The target is the polyhydroxyalkanoic acid system protein from Acidobacteriota.

Target sequence: MRGATGTGPVVGLRRMSTLTIEVPTIKGMDDLRETLDAALHEEFPGGMLKWRWEGDVIELWGPGAKGRILREEGQLVGRADLGPPASLMRPVIEKKMTRVLQKVAV

Starting nanobody binder, numbered sequentially along its chain: QVQLQESGGGLVQAGGSLRLSCVASGRTISTDVVVWFRQAPGKERKFVAAINGGRTEYAESVKGRFTISRDNAKNTVHLQMNSLKPEDTAVYYCHSVDEDGRGEYWGKGTQVTVSS

Structure prediction before any mutation:
Amino acid sequence: MRGATGTGPVVGLRRMSTLTIEVPTIKGMDDLRETLDAALHEEFPGGMLKWRWEGDVIELWGPGAKGRILREEGQLVGRADLGPPASLMRPVIEKKMTRVLQKVAV
Amino acid sequence: QVQLQESGGGLVQAGGSLRLSCVASGRTISTDVVVWFRQAPGKERKFVAAINGGRTEYAESVKGRFTISRDNAKNTVHLQMNSLKPEDTAVYYCHSVDEDGRGEYWGKGTQVTVSS
Repeated sequence: MRGATGTGPVVGLRRMSTLTIEVPTIKGMDDLRETLDAALHEEFPGGMLKWRWEGDVIELWGPGAKGRILREEGQLVGRADLGPPASLMRPVIEKKMTRVLQKVAV
Repeated sequence: QVQLQESGGGLVQAGGSLRLSCVASGRTISTDVVVWFRQAPGKERKFVAAINGGRTEYAESVKGRFTISRDNAKNTVHLQMNSLKPEDTAVYYCHSVDEDGRGEYWGKGTQVTVSS
């Protein structure tokens, strides 16, 4: 995680947007690991989104974005906080991430 | 074939101005999110400015000095850079993502060098 960057919210502006995506699955994260990496590479090919596995959780980050993918209560869950420029791209990011999670959950 | 081509870079003295253009061919980018990034030698690409419809956002380091705008008739996005500083020296990249996220594109970049 890049905590040393000093990337707090923009002063005087509320550009933060939260995103949560939940997709049902009976698969455990061990079963999803390889396909999840592949799906993320496919949907985010430009190298701007980075991720790292921390046990059974993926930590993700990019310009103005940080998030996690994990399994909760029979669901594959993606959560993110989006600031600029990612907040301007929320509908796009939601569509791309939904495709990732749906593809690997079945 | 879809391509983005940046232009307008060059050498300028501190305090000067440059206007970058990102022209798209092979598709219309009027409904895309378009983002300018910059990358200094040995550094990661960093966000500069973004436009989506009528909304714009800027990195704190460029607010008040840079303006992003869109000319849909010319399928072009501009970055007006005023009051340039040596720390603005970088390769500037245009990045475009269509509204459903399936098409995304990068230009090859244009060099901006600000001398003191």

All structures and binding outcomes here are model predictions rather than measurements.

Trial 1. In the binder, V35 in CDR1 makes no steady target contact, while V97 in CDR3 rests on target M89. How does V35F with V97F change affinity?

Prediction: It probably lowers it, so the starting design stays. F35 reaches target P85 and M89, and F97 meets M89 and K96, but binder F47 and N52 lose their packing against target P84 and L88, respectively. The added rings may prop neighboring parts of the interface apart.

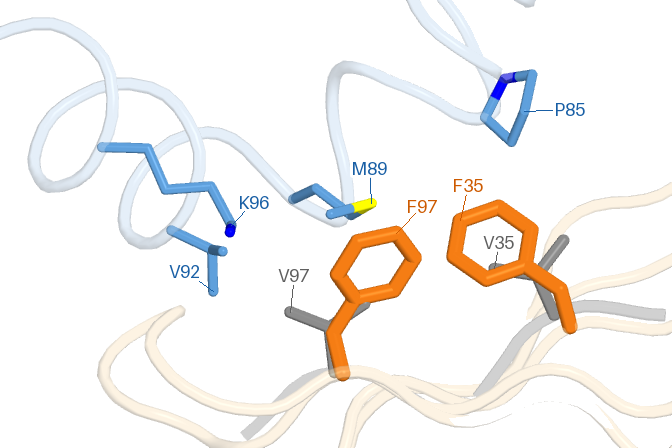
V35F and V97F near target P85, M89, V92 and K96, with old side chains gray, new ones orange and target residues blue. The close-ups each come from a single predicted structure, whose polar contacts are dashed; the text goes by what most predictions agree on, which may be fewer bonds.

Trial 2. Binder N52 and R55 in CDR2 lie against target L88, and N52 hydrogen-bonds to its backbone. Is N52S with R55E expected to enhance or reduce affinity?

Prediction: It is expected to do neither, and the mutations are not kept. Both new residues still contact L88, though the hydrogen bond is gone. Neither that bond nor the positive charge at binder position 55 seems essential.

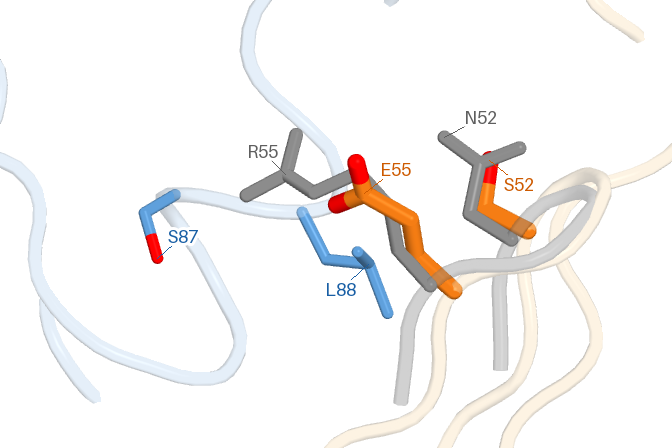
N52S and R55E beside target S87 and L88.

Trial 3. In CDR3, binder R102 sits against the like-charged target R99, and binder E104 forms a salt bridge with target K96. Might a variant with R102L and E104K bind more poorly?

Prediction: Yes, poorer binding is expected. The binder shifts, bringing L102 against target F44, M89, V92 and K96, while K104 has no steady partner. The salt bridge disappears, as do the backbone hydrogen bonds from binder residues 99 to 101. These losses plausibly outweigh the new hydrophobic contact.

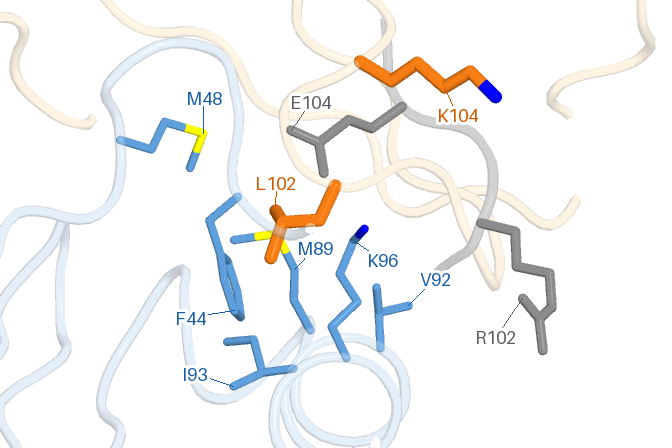
R102L and E104K near target F44, M89, V92 and K96, with the old binder laid onto the new pose.

Trial 4. Binder I51 in CDR2 only grazes target L88, and binder E99 in CDR3 makes a backbone hydrogen bond to target K95. Does I51K with E99W damage the interface?

Prediction: Yes, binding likely suffers. K51 stays marginal, and W99 leans on target K95 without the hydrogen bond. Removing an acid and adding a lysine may also be unfavorable against a site bearing several positive charges.

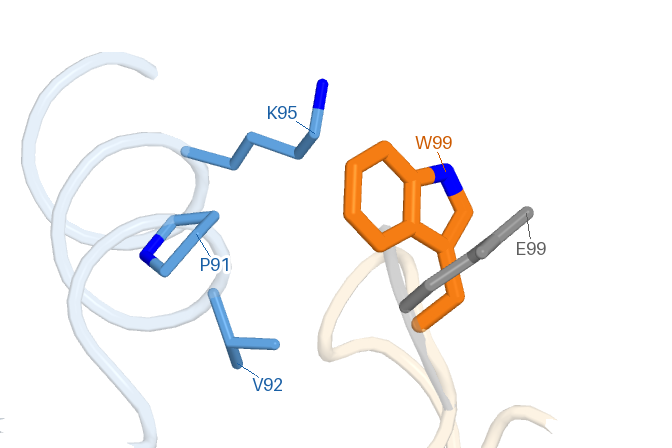
E99W beside target P91, V92 and K95.

Trial 5. Binder E99 and D100 form backbone hydrogen bonds to target K95 and R99, respectively. What does E99V with D100I do to affinity?

Prediction: It probably lowers it. I100 keeps the bond to R99 and packs against target K95, but V99 loses its bond and only brushes V92 and K95. Branched hydrophobic residues may suit this basic edge of the target less well than the acids they replace.

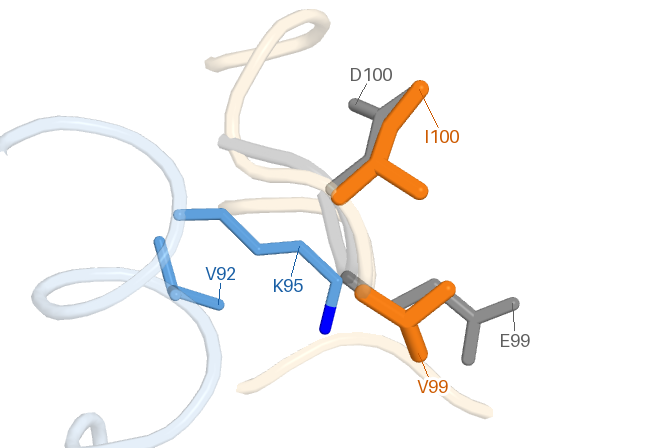
E99V and D100I near target V92 and K95.

Trial 6. Binder I51 lies at the fringe of target L88, while binder G101 in CDR3 has a backbone hydrogen bond to target K96. Should I51L with G101V enhance or reduce affinity?

Prediction: It is expected to reduce it greatly. L51 has no steady contact. V101 meets target V92, K95 and K96, and binder V97 gains contact with V92, but the backbone hydrogen bonds from binder residues 99 to 101 vanish. Valine branches close to the backbone and may distort the loop without reaching far enough to compensate.

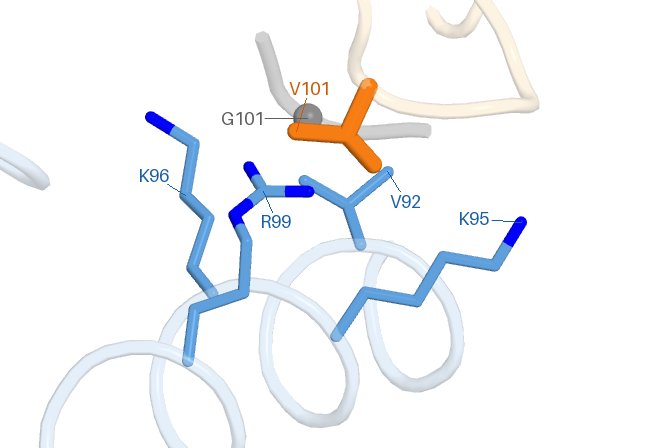
G101V among target V92, K95, K96 and R99.

Trial 7. Binder H95 in CDR3 has no steady target contact, and G101 offers its backbone hydrogen bond to target K96. Might H95K with G101M weaken binding?

Prediction: No, this variant should bind better, and it becomes the best design so far. In a shifted pose, M101 nestles among target F44, M48, M89, V92, I93 and K96, while binder K95 just brushes target P63. Binder D100 switches its backbone bond from target R99 to K96, binder E99 loses its own, and binder F37 leaves target M48. Flexible methionine plausibly repays these losses by filling a hydrophobic pocket, although neither mutation is tested alone.

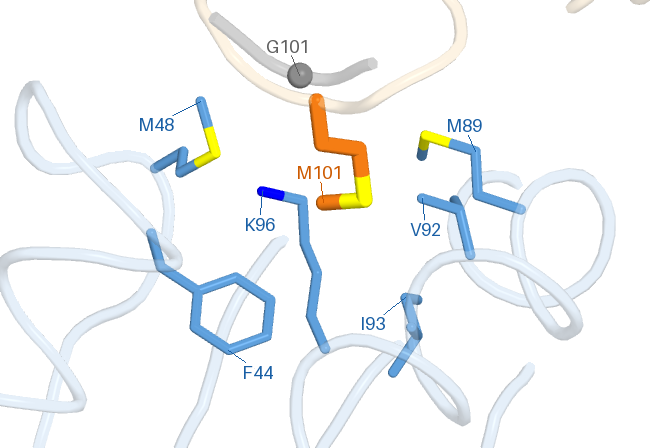
G101M among target F44, M48, M89, V92, I93 and K96, with the old binder laid onto the new pose.

Trial 8. Binder V33 in CDR1 rests on target M89, and binder D100 now has a backbone hydrogen bond to target K96. Does V33L with D100Y harm the interface?

Prediction: No, it likely benefits binding, and both mutations join H95K and G101M in the best design so far. L33 spans target L88 and M89. Y100 retains the backbone bond to K96, and binder M101 gains one too. Leucine's longer reach and a better seated CDR3 could each contribute.

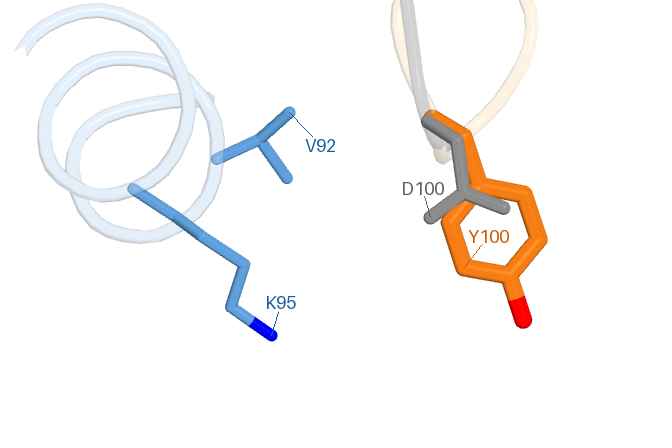
D100Y near target V92 and K95.

Trial 9. Binder E99 now only skims target M89 and V92, while Y100 holds its backbone bond to target K96. How does E99L with Y100R change affinity?

Prediction: It probably lowers it. L99 gains no firm contact, and although R100 keeps its backbone bond, binder M101 loses its bond to K96. A more positive loop may sit less comfortably beside the target's lysines.

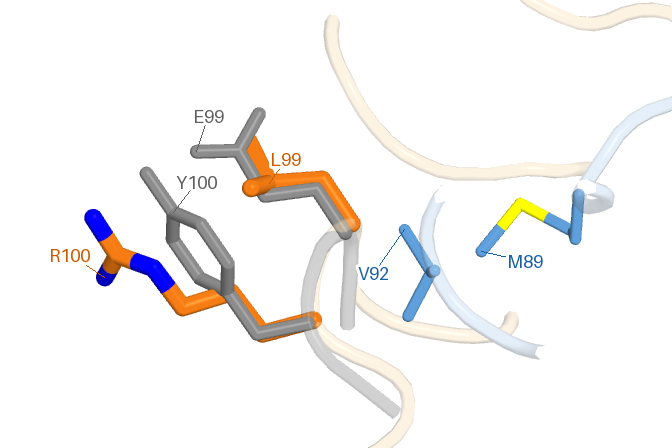
E99L and Y100R near target M89 and V92.

Trial 10. Binder L33 contacts target L88 and M89, and binder E57 in CDR2 lies against target P84 and L88. Is L33V with E57L expected to enhance or reduce affinity?

Prediction: It is expected to reduce it sharply. No reliable pose emerges, so contacts cannot explain the result. Earlier designs accommodate valine at position 33, which casts suspicion on E57L without isolating it.

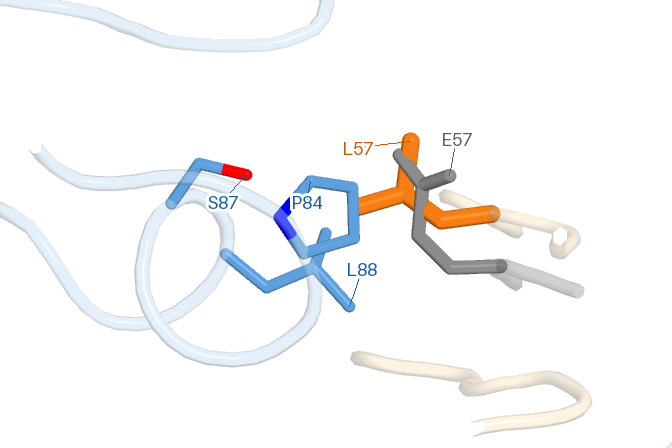
E57L beside target P84, S87 and L88.

Trial 11. In CDR3, binder D98 lightly touches target M89, and binder E99 skims M89 and V92. Might a variant with D98N and E99D bind more poorly?

Prediction: Yes, far poorer binding is expected. The binder cannot be placed with confidence, and the faint original contacts do not account for so large an effect. These residues may help shape the loop that presents binder M101.

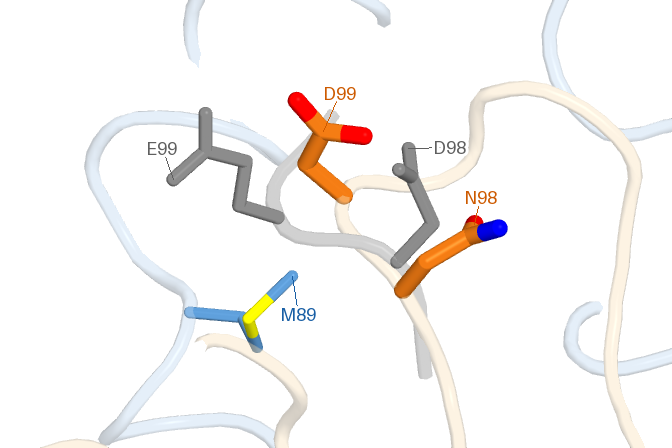
D98N and E99D near target M89.

Trial 12. In the best design so far, binder N52 and R55 both pack against target L88 and hydrogen-bond to its backbone. Does N52V with R55S damage the interface?

Prediction: No, binding likely holds at about the same level, though the pair is not carried forward. V52 still rests on L88, S55 hardly reaches it, and both hydrogen bonds are lost. As in trial 2, such bonds seem to add little, perhaps because water can replace them.

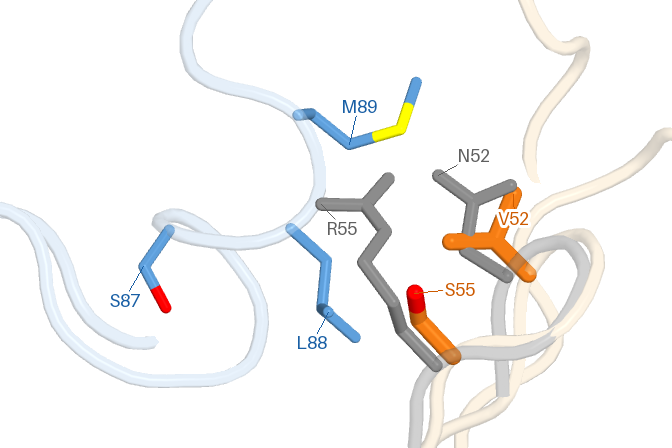
N52V and R55S beside target S87, L88 and M89.

Trial 13. Binder L33 sits on target L88 and M89, while binder R55 both contacts and hydrogen-bonds to L88. What does L33F with R55M do to affinity?

Prediction: It probably lowers it. F33 adds contact with target P85, and M55 stays against L88 without the bond. Since position 55 tolerates other replacements, the likelier cause is a ring too bulky for position 33.

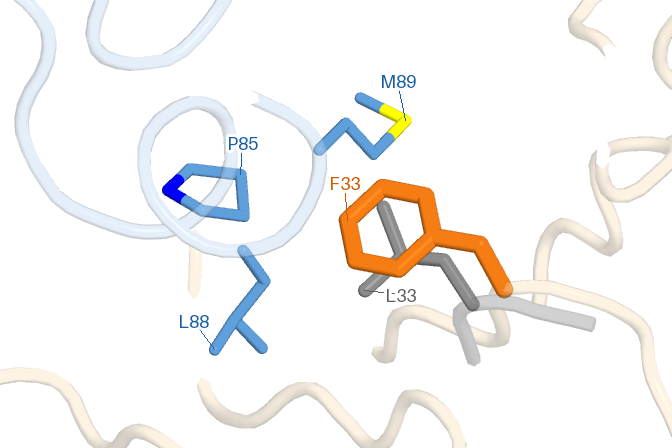
L33F against target P85, L88 and M89.

Trial 14. Binder L33 bridges target L88 and M89, and binder G103 in CDR3 grazes target M48. Should L33I with G103S enhance or reduce affinity?

Prediction: It is expected to reduce it. I33 keeps M89 but loses L88, as with the original valine, while S103 still only grazes M48. Branching near the backbone may limit reach at position 33, though losing glycine's flexibility could also matter.

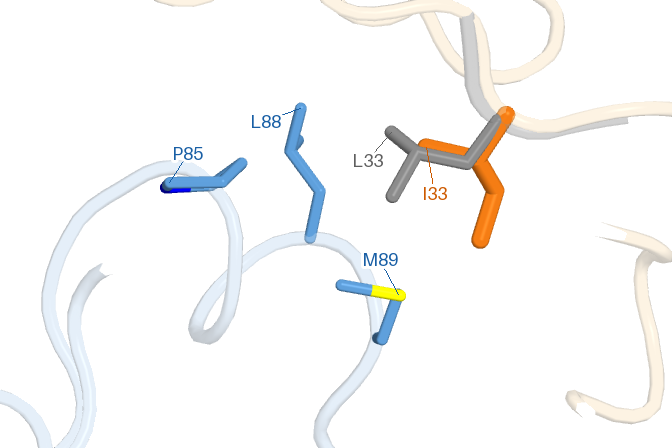
L33I near target P85, L88 and M89.

Trial 15. In CDR2, binder A50 makes glancing contact with target P85 and L88, as binder I51 does with L88. Might A50F with I51N weaken binding?

Prediction: Yes, much weaker binding is expected. There is no dependable pose from which to read new contacts. Phenylalanine may not fit in alanine's space, or asparagine may deprive CDR2 of hydrophobic support.

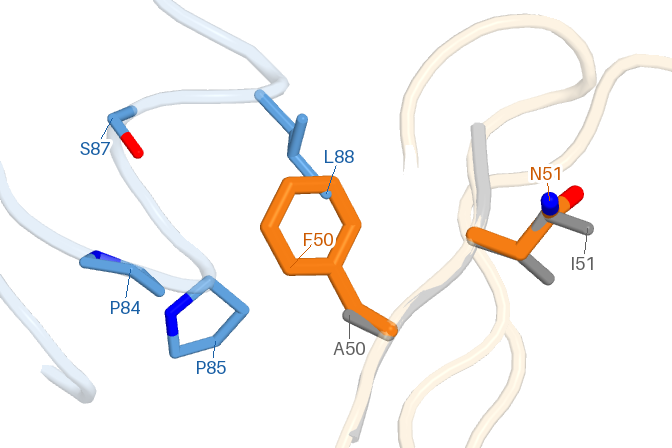
A50F and I51N near target P84, P85, S87 and L88, with the variant laid onto the earlier design's pose.

Trial 16. Binder L33 lies on target L88 and M89, and binder Y100 has a backbone hydrogen bond to target K96. Does L33P with Y100F harm the interface?

Prediction: Yes, binding likely suffers severely. The modelled complex is too uncertain to show why. Y100F removes only a hydroxyl, whereas proline restricts the backbone and removes its amide hydrogen, making L33P the more plausible cause.

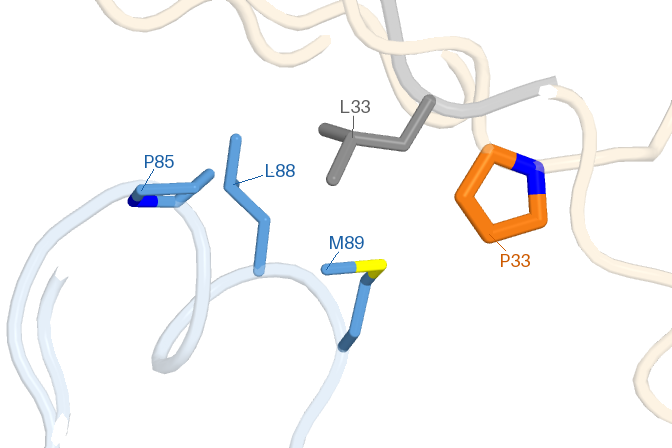
L33P near target P85, L88 and M89.

Trial 17. Binder L33 contacts target L88 and M89. Binder M101 sits among target F44, M48, M89, V92, I93 and K96, with a backbone bond to K96. How does L33M with M101W change affinity?

Prediction: It probably lowers it greatly. W101 loses M89, V92 and the backbone bond. Binder M33, V97 and E104 gain contacts with target P85, M89 and G46, respectively, but these apparently do not compensate. The rigid indole may be unable to follow the pocket as methionine does, although L33M could share the blame.

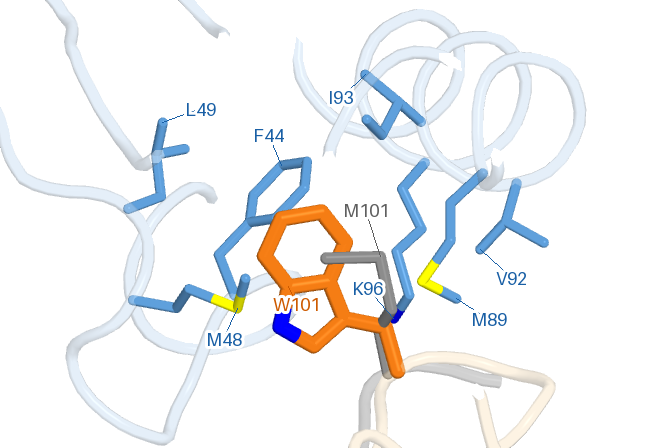
M101W among target F44, M48, M89, V92, I93 and K96.

The best design overall comes from trial 8. It carries V33L, H95K, D100Y and G101M and is predicted to bind far better than the starting nanobody, with a confidently modelled interface.

Final sequence: QVQLQESGGGLVQAGGSLRLSCVASGRTISTDLVVWFRQAPGKERKFVAAINGGRTEYAESVKGRFTISRDNAKNTVHLQMNSLKPEDTAVYYCKSVDEYMRGEYWGKGTQVTVSS

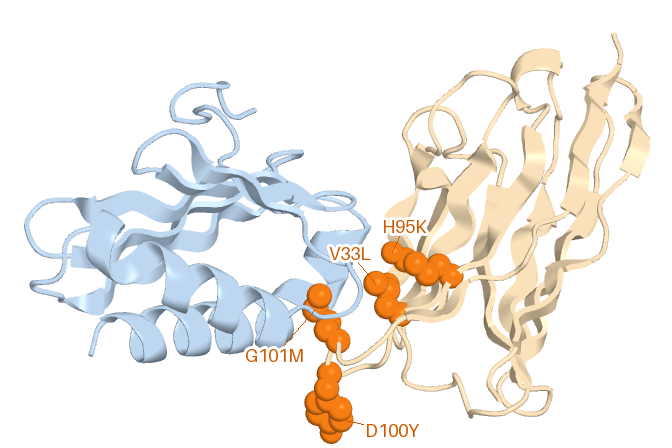
The final complex, with the target pale blue, the binder pale orange and the side chains that differ from the start as orange spheres.

The predictions favor a binder that covers the target's hydrophobic surface with side chains of matching shape. At binder position 101 they favor long, flexible methionine, reaching target F44, M48, M89, V92 and I93, over glycine, valine or tryptophan. At position 33 they favor leucine, which spans target L88 and M89 without aromatic bulk. Backbone hydrogen bonds from binder Y100 and M101 to target K96 accompany this packing. Because the mutations come in pairs, each preference is an inference.

Around this center, binder V35, F47 and E57 cover the patch formed by target P84, P85 and L88, while binder F37 meets target P63 and binder E104 meets target M48. Binder positions 52 and 55 also contact L88 but appear to accept varied side chains. The predictions favor keeping the binder's acids at 57, 98, 99 and 104. They disfavor proline at 33, large rings at 35, 50 or 97, and extra positive charge at 100 or 104, near the target's lysines. Added contacts tend to bring no predicted benefit when they displace existing packing or CDR3 backbone bonds, the exception being the variant that puts methionine into the hydrophobic pocket.